# Designing a minibinder against 6-phosphofructokinase

The target is 6-phosphofructokinase, or a portion of it: MPNKIKKIGVFTSGGDSPGMNAAIRSVVRSCAYYNIECIGIYRGYEGLMEGDFESMDARSVKGIINKGGTILKSARSTEFRTKEGRQKAYDQLNKAGIDALVAIGGDGTFTGALVFNEEFGFPVMVFQELSIMILLERLIH

The starting binder has 65 residues: MASKWERIAEEIAEKAEGLNPLEMSRHVSEELRKLVGDDFTFEEWERLAEAIIRVLLKALLERNQ

Predicted structure:
């Protein structure tokens, strides 16, 4: 049975995209709207395993839309592909009292989230931001 | 006056009812991608994305409480 969600972790994974900071801001602002504590997780699945967390609120995301990359950074993790790495992540989430995750990224991010959800039953949402290059290609055609 | 972005977000969320949170968020992300494939400005994308994320969080909270 799922538990009441009061604290949500957010991270970005994958390459550069102009929409990543906007998506982070939207998650933080929506958490504030619902009175949910929001924890930023640095460097994607790597920081998750290491507990590289920072509490975030509306002040944390003020003025970030125009910054390049992602303020949370990202990194690929080969360790997260192992059961041991995923167990580390689960332990860190429980230690910090994080009840659910919001991952911002693409197909690889979704694959990692799916395995983690299946193994631990931990609630994960994945928000896939749109590539600007895909949008430009559609305008040409 | 009701934002067109809020109405679009609600319609997408209604079509995703019954999905678990991971599947729902993937479905909603795919629908957002389809919509932005035309003449969306980055500002319009921001407005719609925030509306969608707010609806997704509401659904996640309701399913777990």

The site spans target helices, strands and loops. Binder helix 2 lies against target Asp107, Phe110 and the strand around Met125 and Val126. Binder helix 3 follows the target helix from Ala22 to Tyr34 and reaches target Ile5.

All structures here are computed, and each outcome reflects a prediction about the interface rather than a measured affinity. Each mutant is made from, and compared with, the best design so far. Edits always refer to the binder.

## Mutant 1

What does Arg26Tyr+Leu57Lys+Asn64Ala do to the starting design?

Result: It is strongly disfavored by the calculation, and no reliable pose emerges. Originally, binder Arg26 forms a salt bridge with target Asp107, Leu57 rests against target Ile8, Ser30, Cys31 and Tyr34, and Asn64 meets target Ile5. Any of the edits could be responsible.

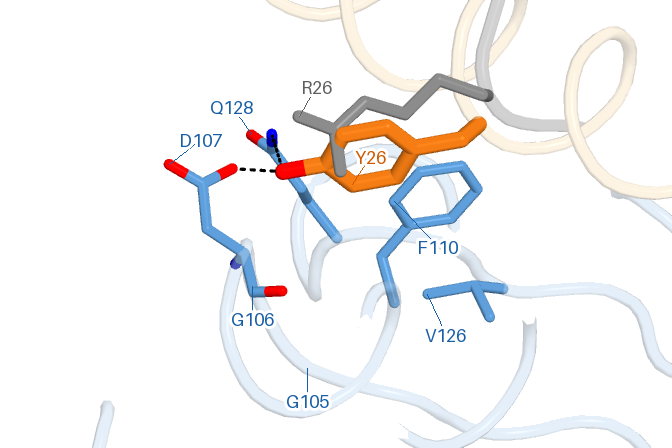
Arg26Tyr is shown near target Asp107 and Phe110, with the old side chain gray, the new one orange and target residues blue. These views use one predicted model apiece and draw its polar contacts as dashes; some don't hold up in repeat predictions, and the text doesn't count them.

## Mutant 2

How does Leu57Ser, in helix 3, fare?

Result: Predicted binding is much weaker. The binder has no dependable placement, probably because small, polar serine cannot replace leucine's hydrophobic packing against the target helix.

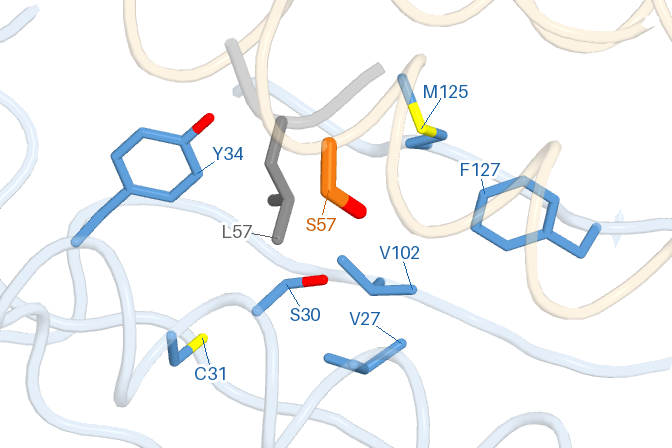
Leu57Ser is shown with target Ser30, Cys31 and Tyr34.

## Mutant 3

Does removing a charge from helix 2 with Arg33Leu matter?

Result: The calculation is essentially indifferent, and the edit is not kept. Both side chains lean on target Leu130, suggesting that this contact needs only a stretch of hydrocarbon.

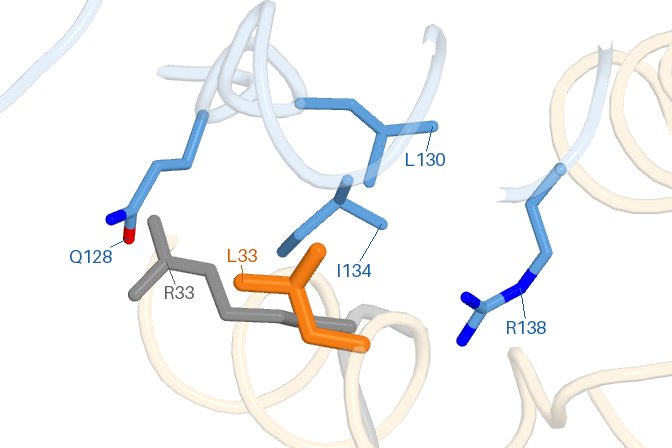
Arg33Leu is shown with target Gln128 and Leu130.

## Mutant 4

What if Ala49Ser adds a hydroxyl to helix 3?

Result: Predicted binding is about the same, so the starting design stays. Alanine grazes target Ser26 and Phe127, whereas serine sits against Phe127. Meanwhile, binder Leu22 loses contact with target Val126.

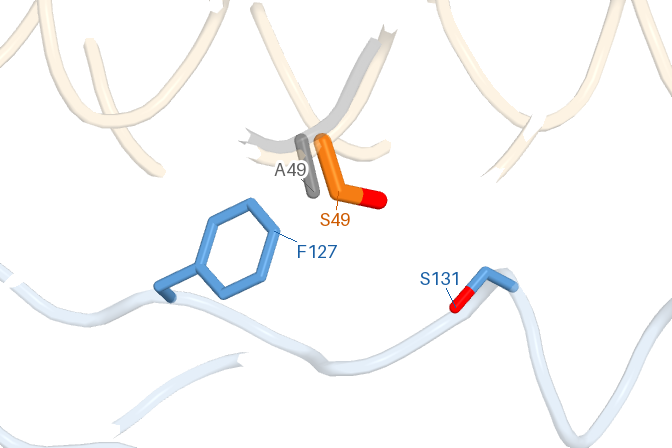
Ala49Ser appears beside target Phe127 and Ser131.

## Mutant 5

What would you expect from Arg33Asp+Val36Phe+Phe42Lys?

Result: The combination is computed to be unfavorable, and its pose is uncertain. Beforehand, binder Arg33 contacts target Leu130, which loop residue Val36 also brushes, while Phe42 in helix 3 skims target Ala22 and Ile65. New charges or extra bulk may suit these nonpolar neighbors poorly.

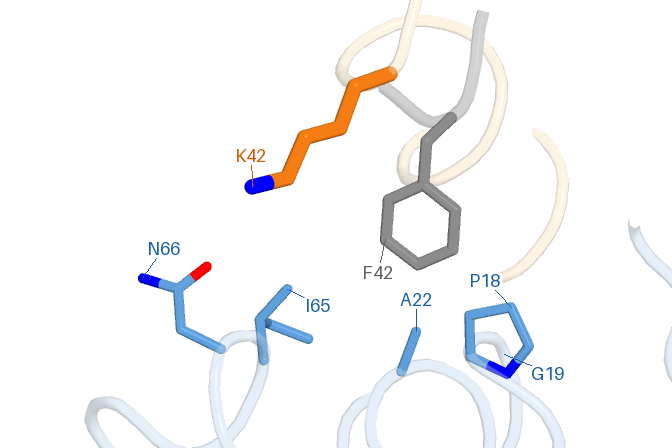
Phe42Lys is laid onto the earlier design's pose, near target Ala22 and Ile65.

## Mutant 6

How does helix 2 respond to Pro21Ile?

Result: The edit is predicted to stabilize the complex and is carried forward. Proline only skims target Val124 and Met125, but isoleucine settles against Met125. Neighboring binder Leu22 gains contacts with target Asn117 and Val124, and binder Gly37 gains a backbone hydrogen bond to target Arg138. The branched hydrophobic side chain may seat the helix better against the strand.

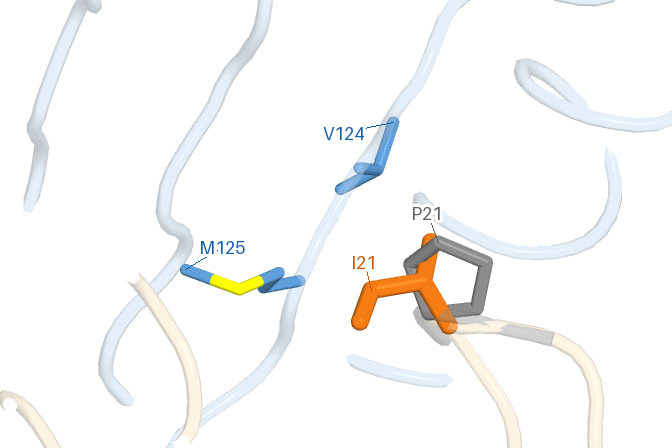
Pro21Ile is shown with target Val124 and Met125.

## Mutant 7

What happens when Ala49Glu adds a charge to helix 3?

Result: The edit is computed to be roughly neutral and is left behind. Glutamate reaches target Phe127 more fully than alanine, but approaches the like charge of target Glu129. Packing and repulsion may cancel, although contacts also come and go elsewhere.

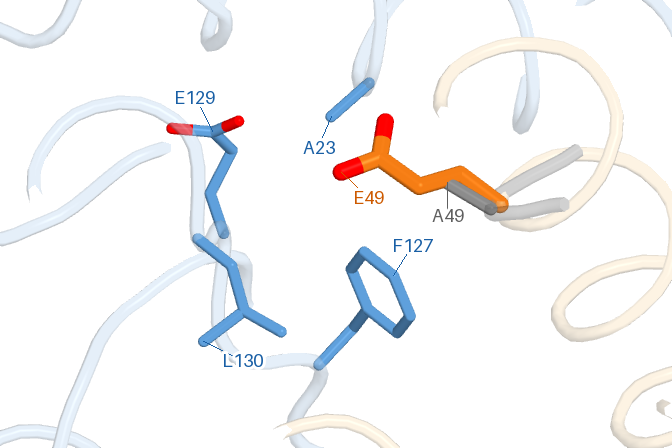
Ala49Glu appears among target Ala23, Phe127, Glu129 and Leu130.

## Mutant 8

What about Leu60Tyr, late in helix 3?

Result: It is predicted to destabilize the complex severely, leaving no trustworthy pose. Leucine fits against target Ile5 and Met125, a nonpolar patch that may not accommodate tyrosine's ring and hydroxyl.

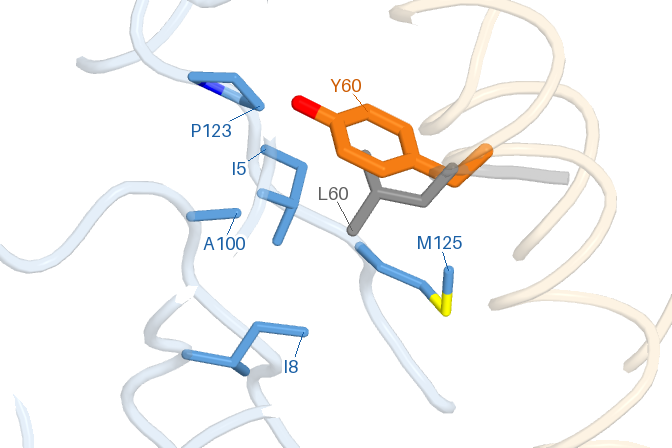
Leu60Tyr is shown with target Ile5, Ile8 and Met125.

## Mutant 9

How does an aromatic ring fare in helix 2, with Ile21Tyr?

Result: The calculation strongly disfavors it. Tyrosine retains the contact with target Met125 and adds Pro123. However, binder Leu22 loses target Val124 and Val126, and binder Ser25 loses target Met125. The ring may be levering its neighbors off the strand.

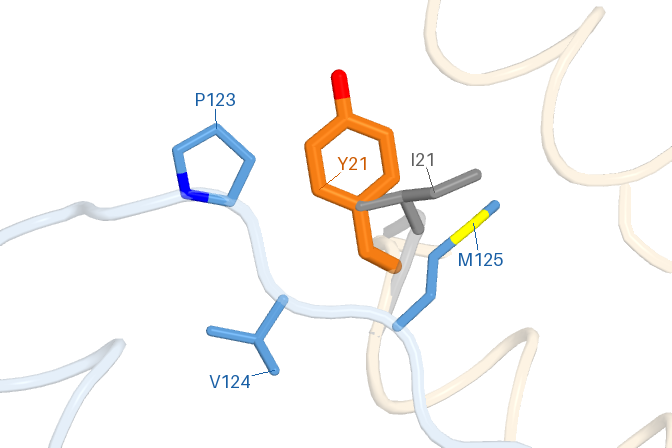
Ile21Tyr appears beside target Pro123, Val124 and Met125.

## Mutant 10

Does Gln65Arg, at the binder's C terminus, make a difference?

Result: Predicted binding hardly changes, and glutamine stays. Either residue makes only glancing contact near target Asn3, so the added charge probably has little to engage.

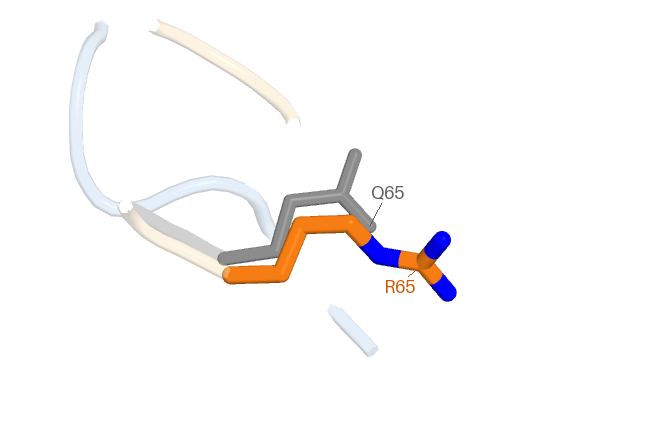
Gln65Arg is shown with no target residue close enough to draw.

## Mutant 11

What follows from Glu46Asp+Arg54Tyr+Leu60Tyr, all in helix 3?

Result: The set is computed to be highly unfavorable, with no reliable placement. Before editing, binder Glu46 pairs with target Arg25, Arg54 lies against target Tyr33 and Tyr34, and Leu60 meets target Ile5 and Met125. Leu60Tyr alone causes a large setback, so the other edits cannot be judged.

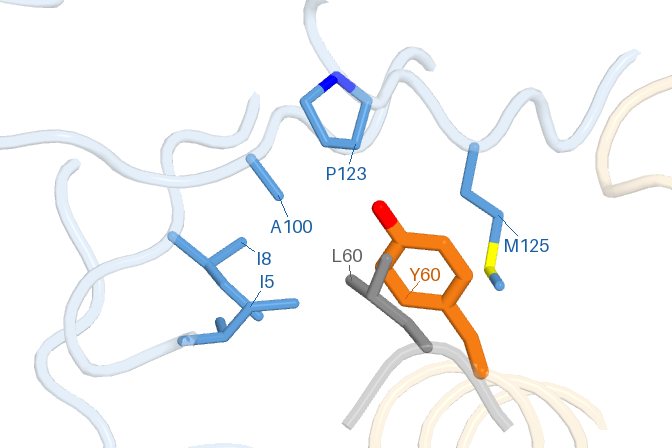
Leu60Tyr is shown among target Ile5, Ala100 and Met125.

## Mutant 12

And Glu46Asn+Glu50Ile+Leu56Tyr, along the same helix?

Result: Predicted binding is far weaker, and the pose is unresolved. The edits remove the charges that pair binder Glu46 with target Arg25 and binder Glu50 with target Arg29, and enlarge a side chain facing target Met125. Lost attraction, crowding or both could be responsible.

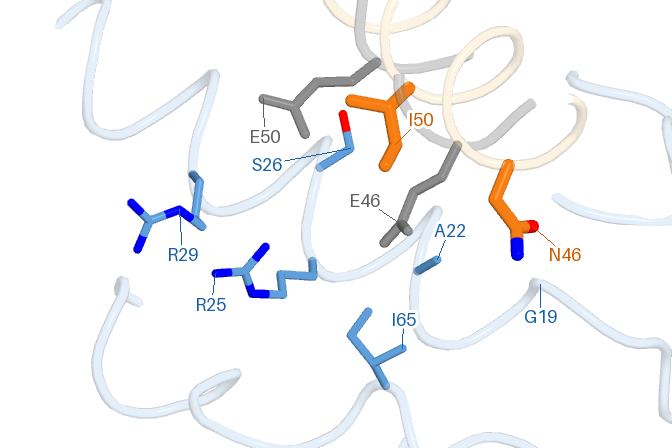
Glu46Asn+Glu50Ile is shown with target Arg25, Ser26 and Arg29.

## Mutant 13

How does helix 3 take Leu57Arg?

Result: This edit is heavily disfavored by the calculation. Leucine contacts target Ser30, Cys31 and Tyr34, while arginine yields no convincing pose. Since small polar and long charged replacements both fare badly, the position appears to need a hydrophobic side chain.

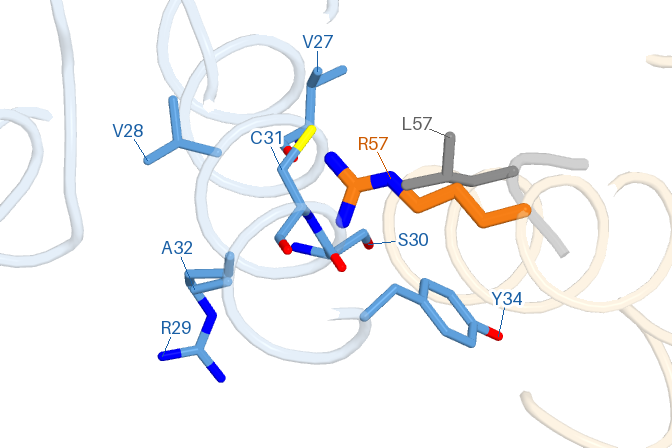
Leu57Arg is laid onto the earlier design's pose, beside target Ser30, Cys31 and Tyr34.

## Mutant 14

Where does Ile21Pro+Val36Ala+Phe40Leu lead?

Result: It is predicted to destabilize the complex greatly. Proline still meets target Met125, and the new loop residues touch the target only lightly. Binder Leu22 and Ser25 lose packing on the strand, and binder Ser29 loses its hydrogen bond to the target Gln128 backbone. Undoing Pro21Ile probably contributes, but the loop edits may too.

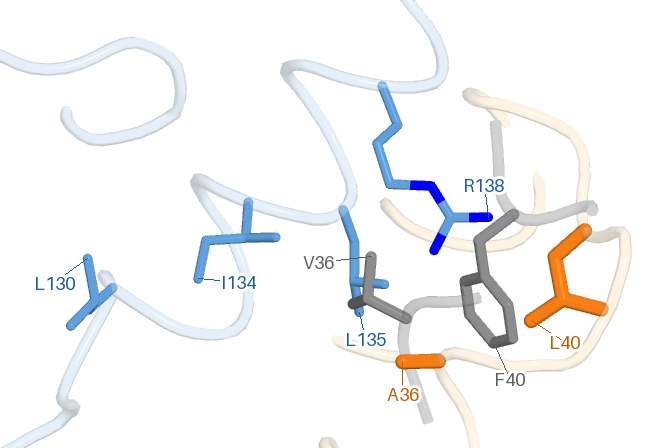
Val36Ala+Phe40Leu appears with target Ile134, Leu135 and Arg138.

## Mutant 15

What do you make of Ser25Phe+Arg26Lys+Leu61Met?

Result: Predicted binding weakens sharply, and no dependable pose is found. Phenylalanine lacks the hydroxyl with which binder Ser25 bonds to the target Val126 backbone. Lysine alters the partner of target Asp107, and methionine replaces a leucine resting on target Ile5, Tyr34 and Ile36. Their effects cannot be separated.

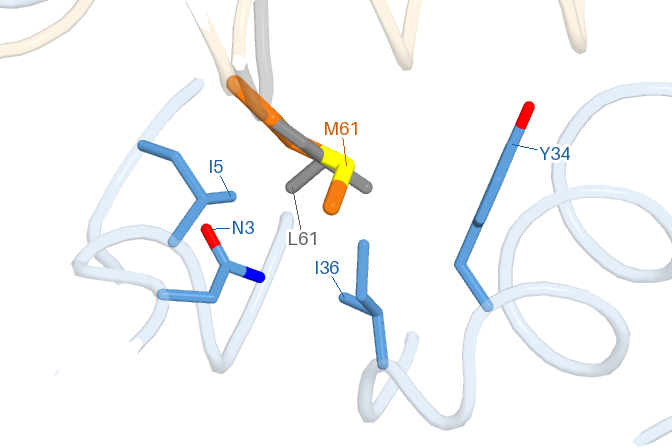
Leu61Met is shown with target Ile5, Tyr34 and Ile36.

## Mutant 16

How does Arg26Tyr+Glu46Asp+Leu57Lys compare?

Result: It is computed to be very unfavorable, with an uncertain pose. Tyrosine cannot form the salt bridge to target Asp107, and aspartate shortens the reach toward target Arg25. Lysine puts a charge at binder position 57, which could suffice, judging by Leu57Arg.

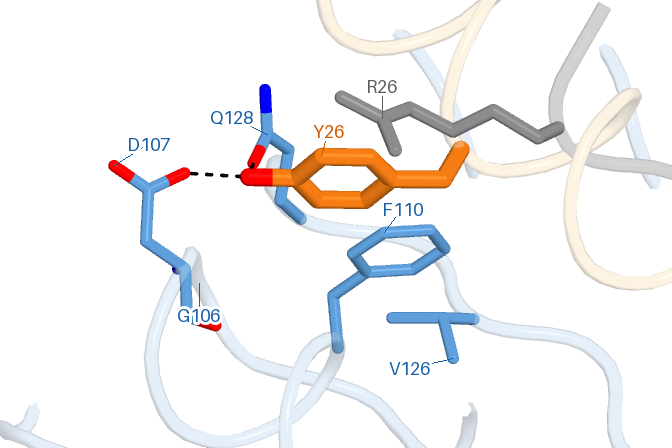
Arg26Tyr appears near target Asp107, Phe110 and Val126.

## Mutant 17

What does reversing a helix 3 charge with Glu46Lys do?

Result: Predicted binding is weaker. Lysine trades the salt bridge with target Arg25 for contacts with target Ala22 and Ile65. Binder Glu50 picks up that arginine, perhaps softening the loss, but binder Ser29 and Leu32 lose their respective hydrogen bond to target Gln128 and packing against target Phe127.

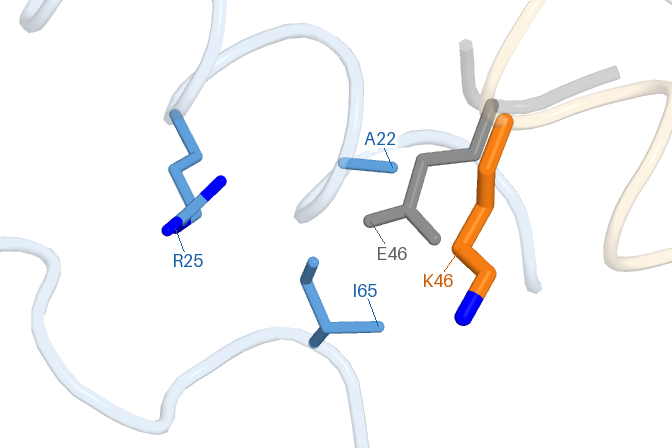
Glu46Lys is shown with target Ala22, Arg25 and Ile65.

## Mutant 18

What would you expect from Ala13Val+Trp45Ser+Ala49Glu?

Result: The combination is strongly favored by the calculation and becomes the best design so far. Position 13, in helix 1, makes no lasting target contact before or after. In helix 3, Trp45 lies against target Phe127, whereas Ser45 merely brushes target Leu130. Binder Glu49 now contacts target Ala23, Phe127 and Leu130. Binder Ser29 and Leu56 also gain Phe127, and binder Leu32 gains Leu130.

Ala49Glu alone is roughly neutral, so removing the bulky tryptophan may let glutamate and its neighbors close around the target. That is an inference, and no single edit can take the credit.

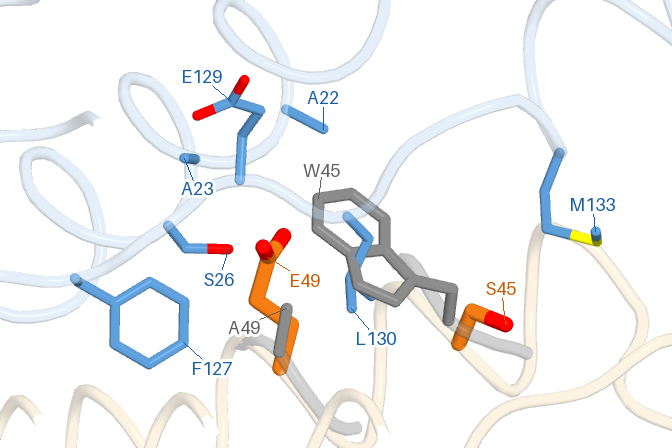
Trp45Ser+Ala49Glu appears among target Ala23, Phe127 and Leu130.

## The resulting design

The best design overall carries Ala13Val+Pro21Ile+Trp45Ser+Ala49Glu, and its predicted binding is much stronger than that of the start: MASKWERIAEEIVEKAEGLNILEMSRHVSEELRKLVGDDFTFEESERLEEAIIRVLLKALLERNQ

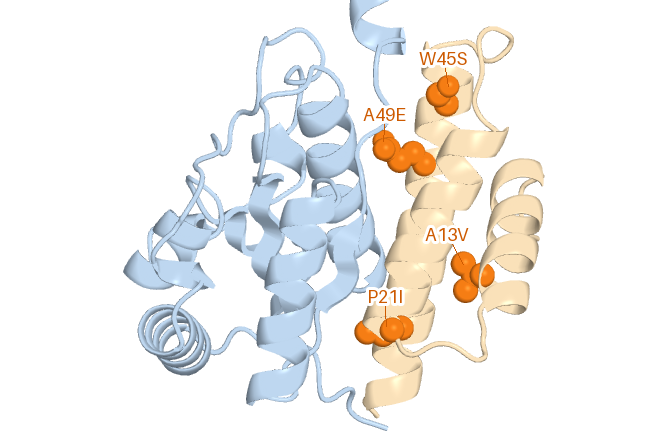
The whole final complex shows the target in pale blue, the binder in pale orange and side chains that differ from the start as orange spheres.

## What this target wants

On binder helix 2, the predictions favor aliphatic side chains at 21 and 22: isoleucine against target Met125, and leucine between target Phe110 and the strand. Serines at binder positions 25 and 29 bond to the target backbone, and binder Arg26 pairs with target Asp107, though none of these three is tested alone.

On helix 3, they favor keeping Leu57 and Leu60, which join Ile53 and Leu61 in a hydrophobic face. Binder Glu50 complements target Arg29. Around target Phe127 and Leu130, the favored arrangement has a small residue at 45 and glutamate at 49, tested together with valine at 13.

The predictions argue against polar or charged residues at binder position 57, tyrosine at 21 or 60, and lysine at 46. Positions 33 and 65 appear more forgiving, accepting leucine and arginine respectively.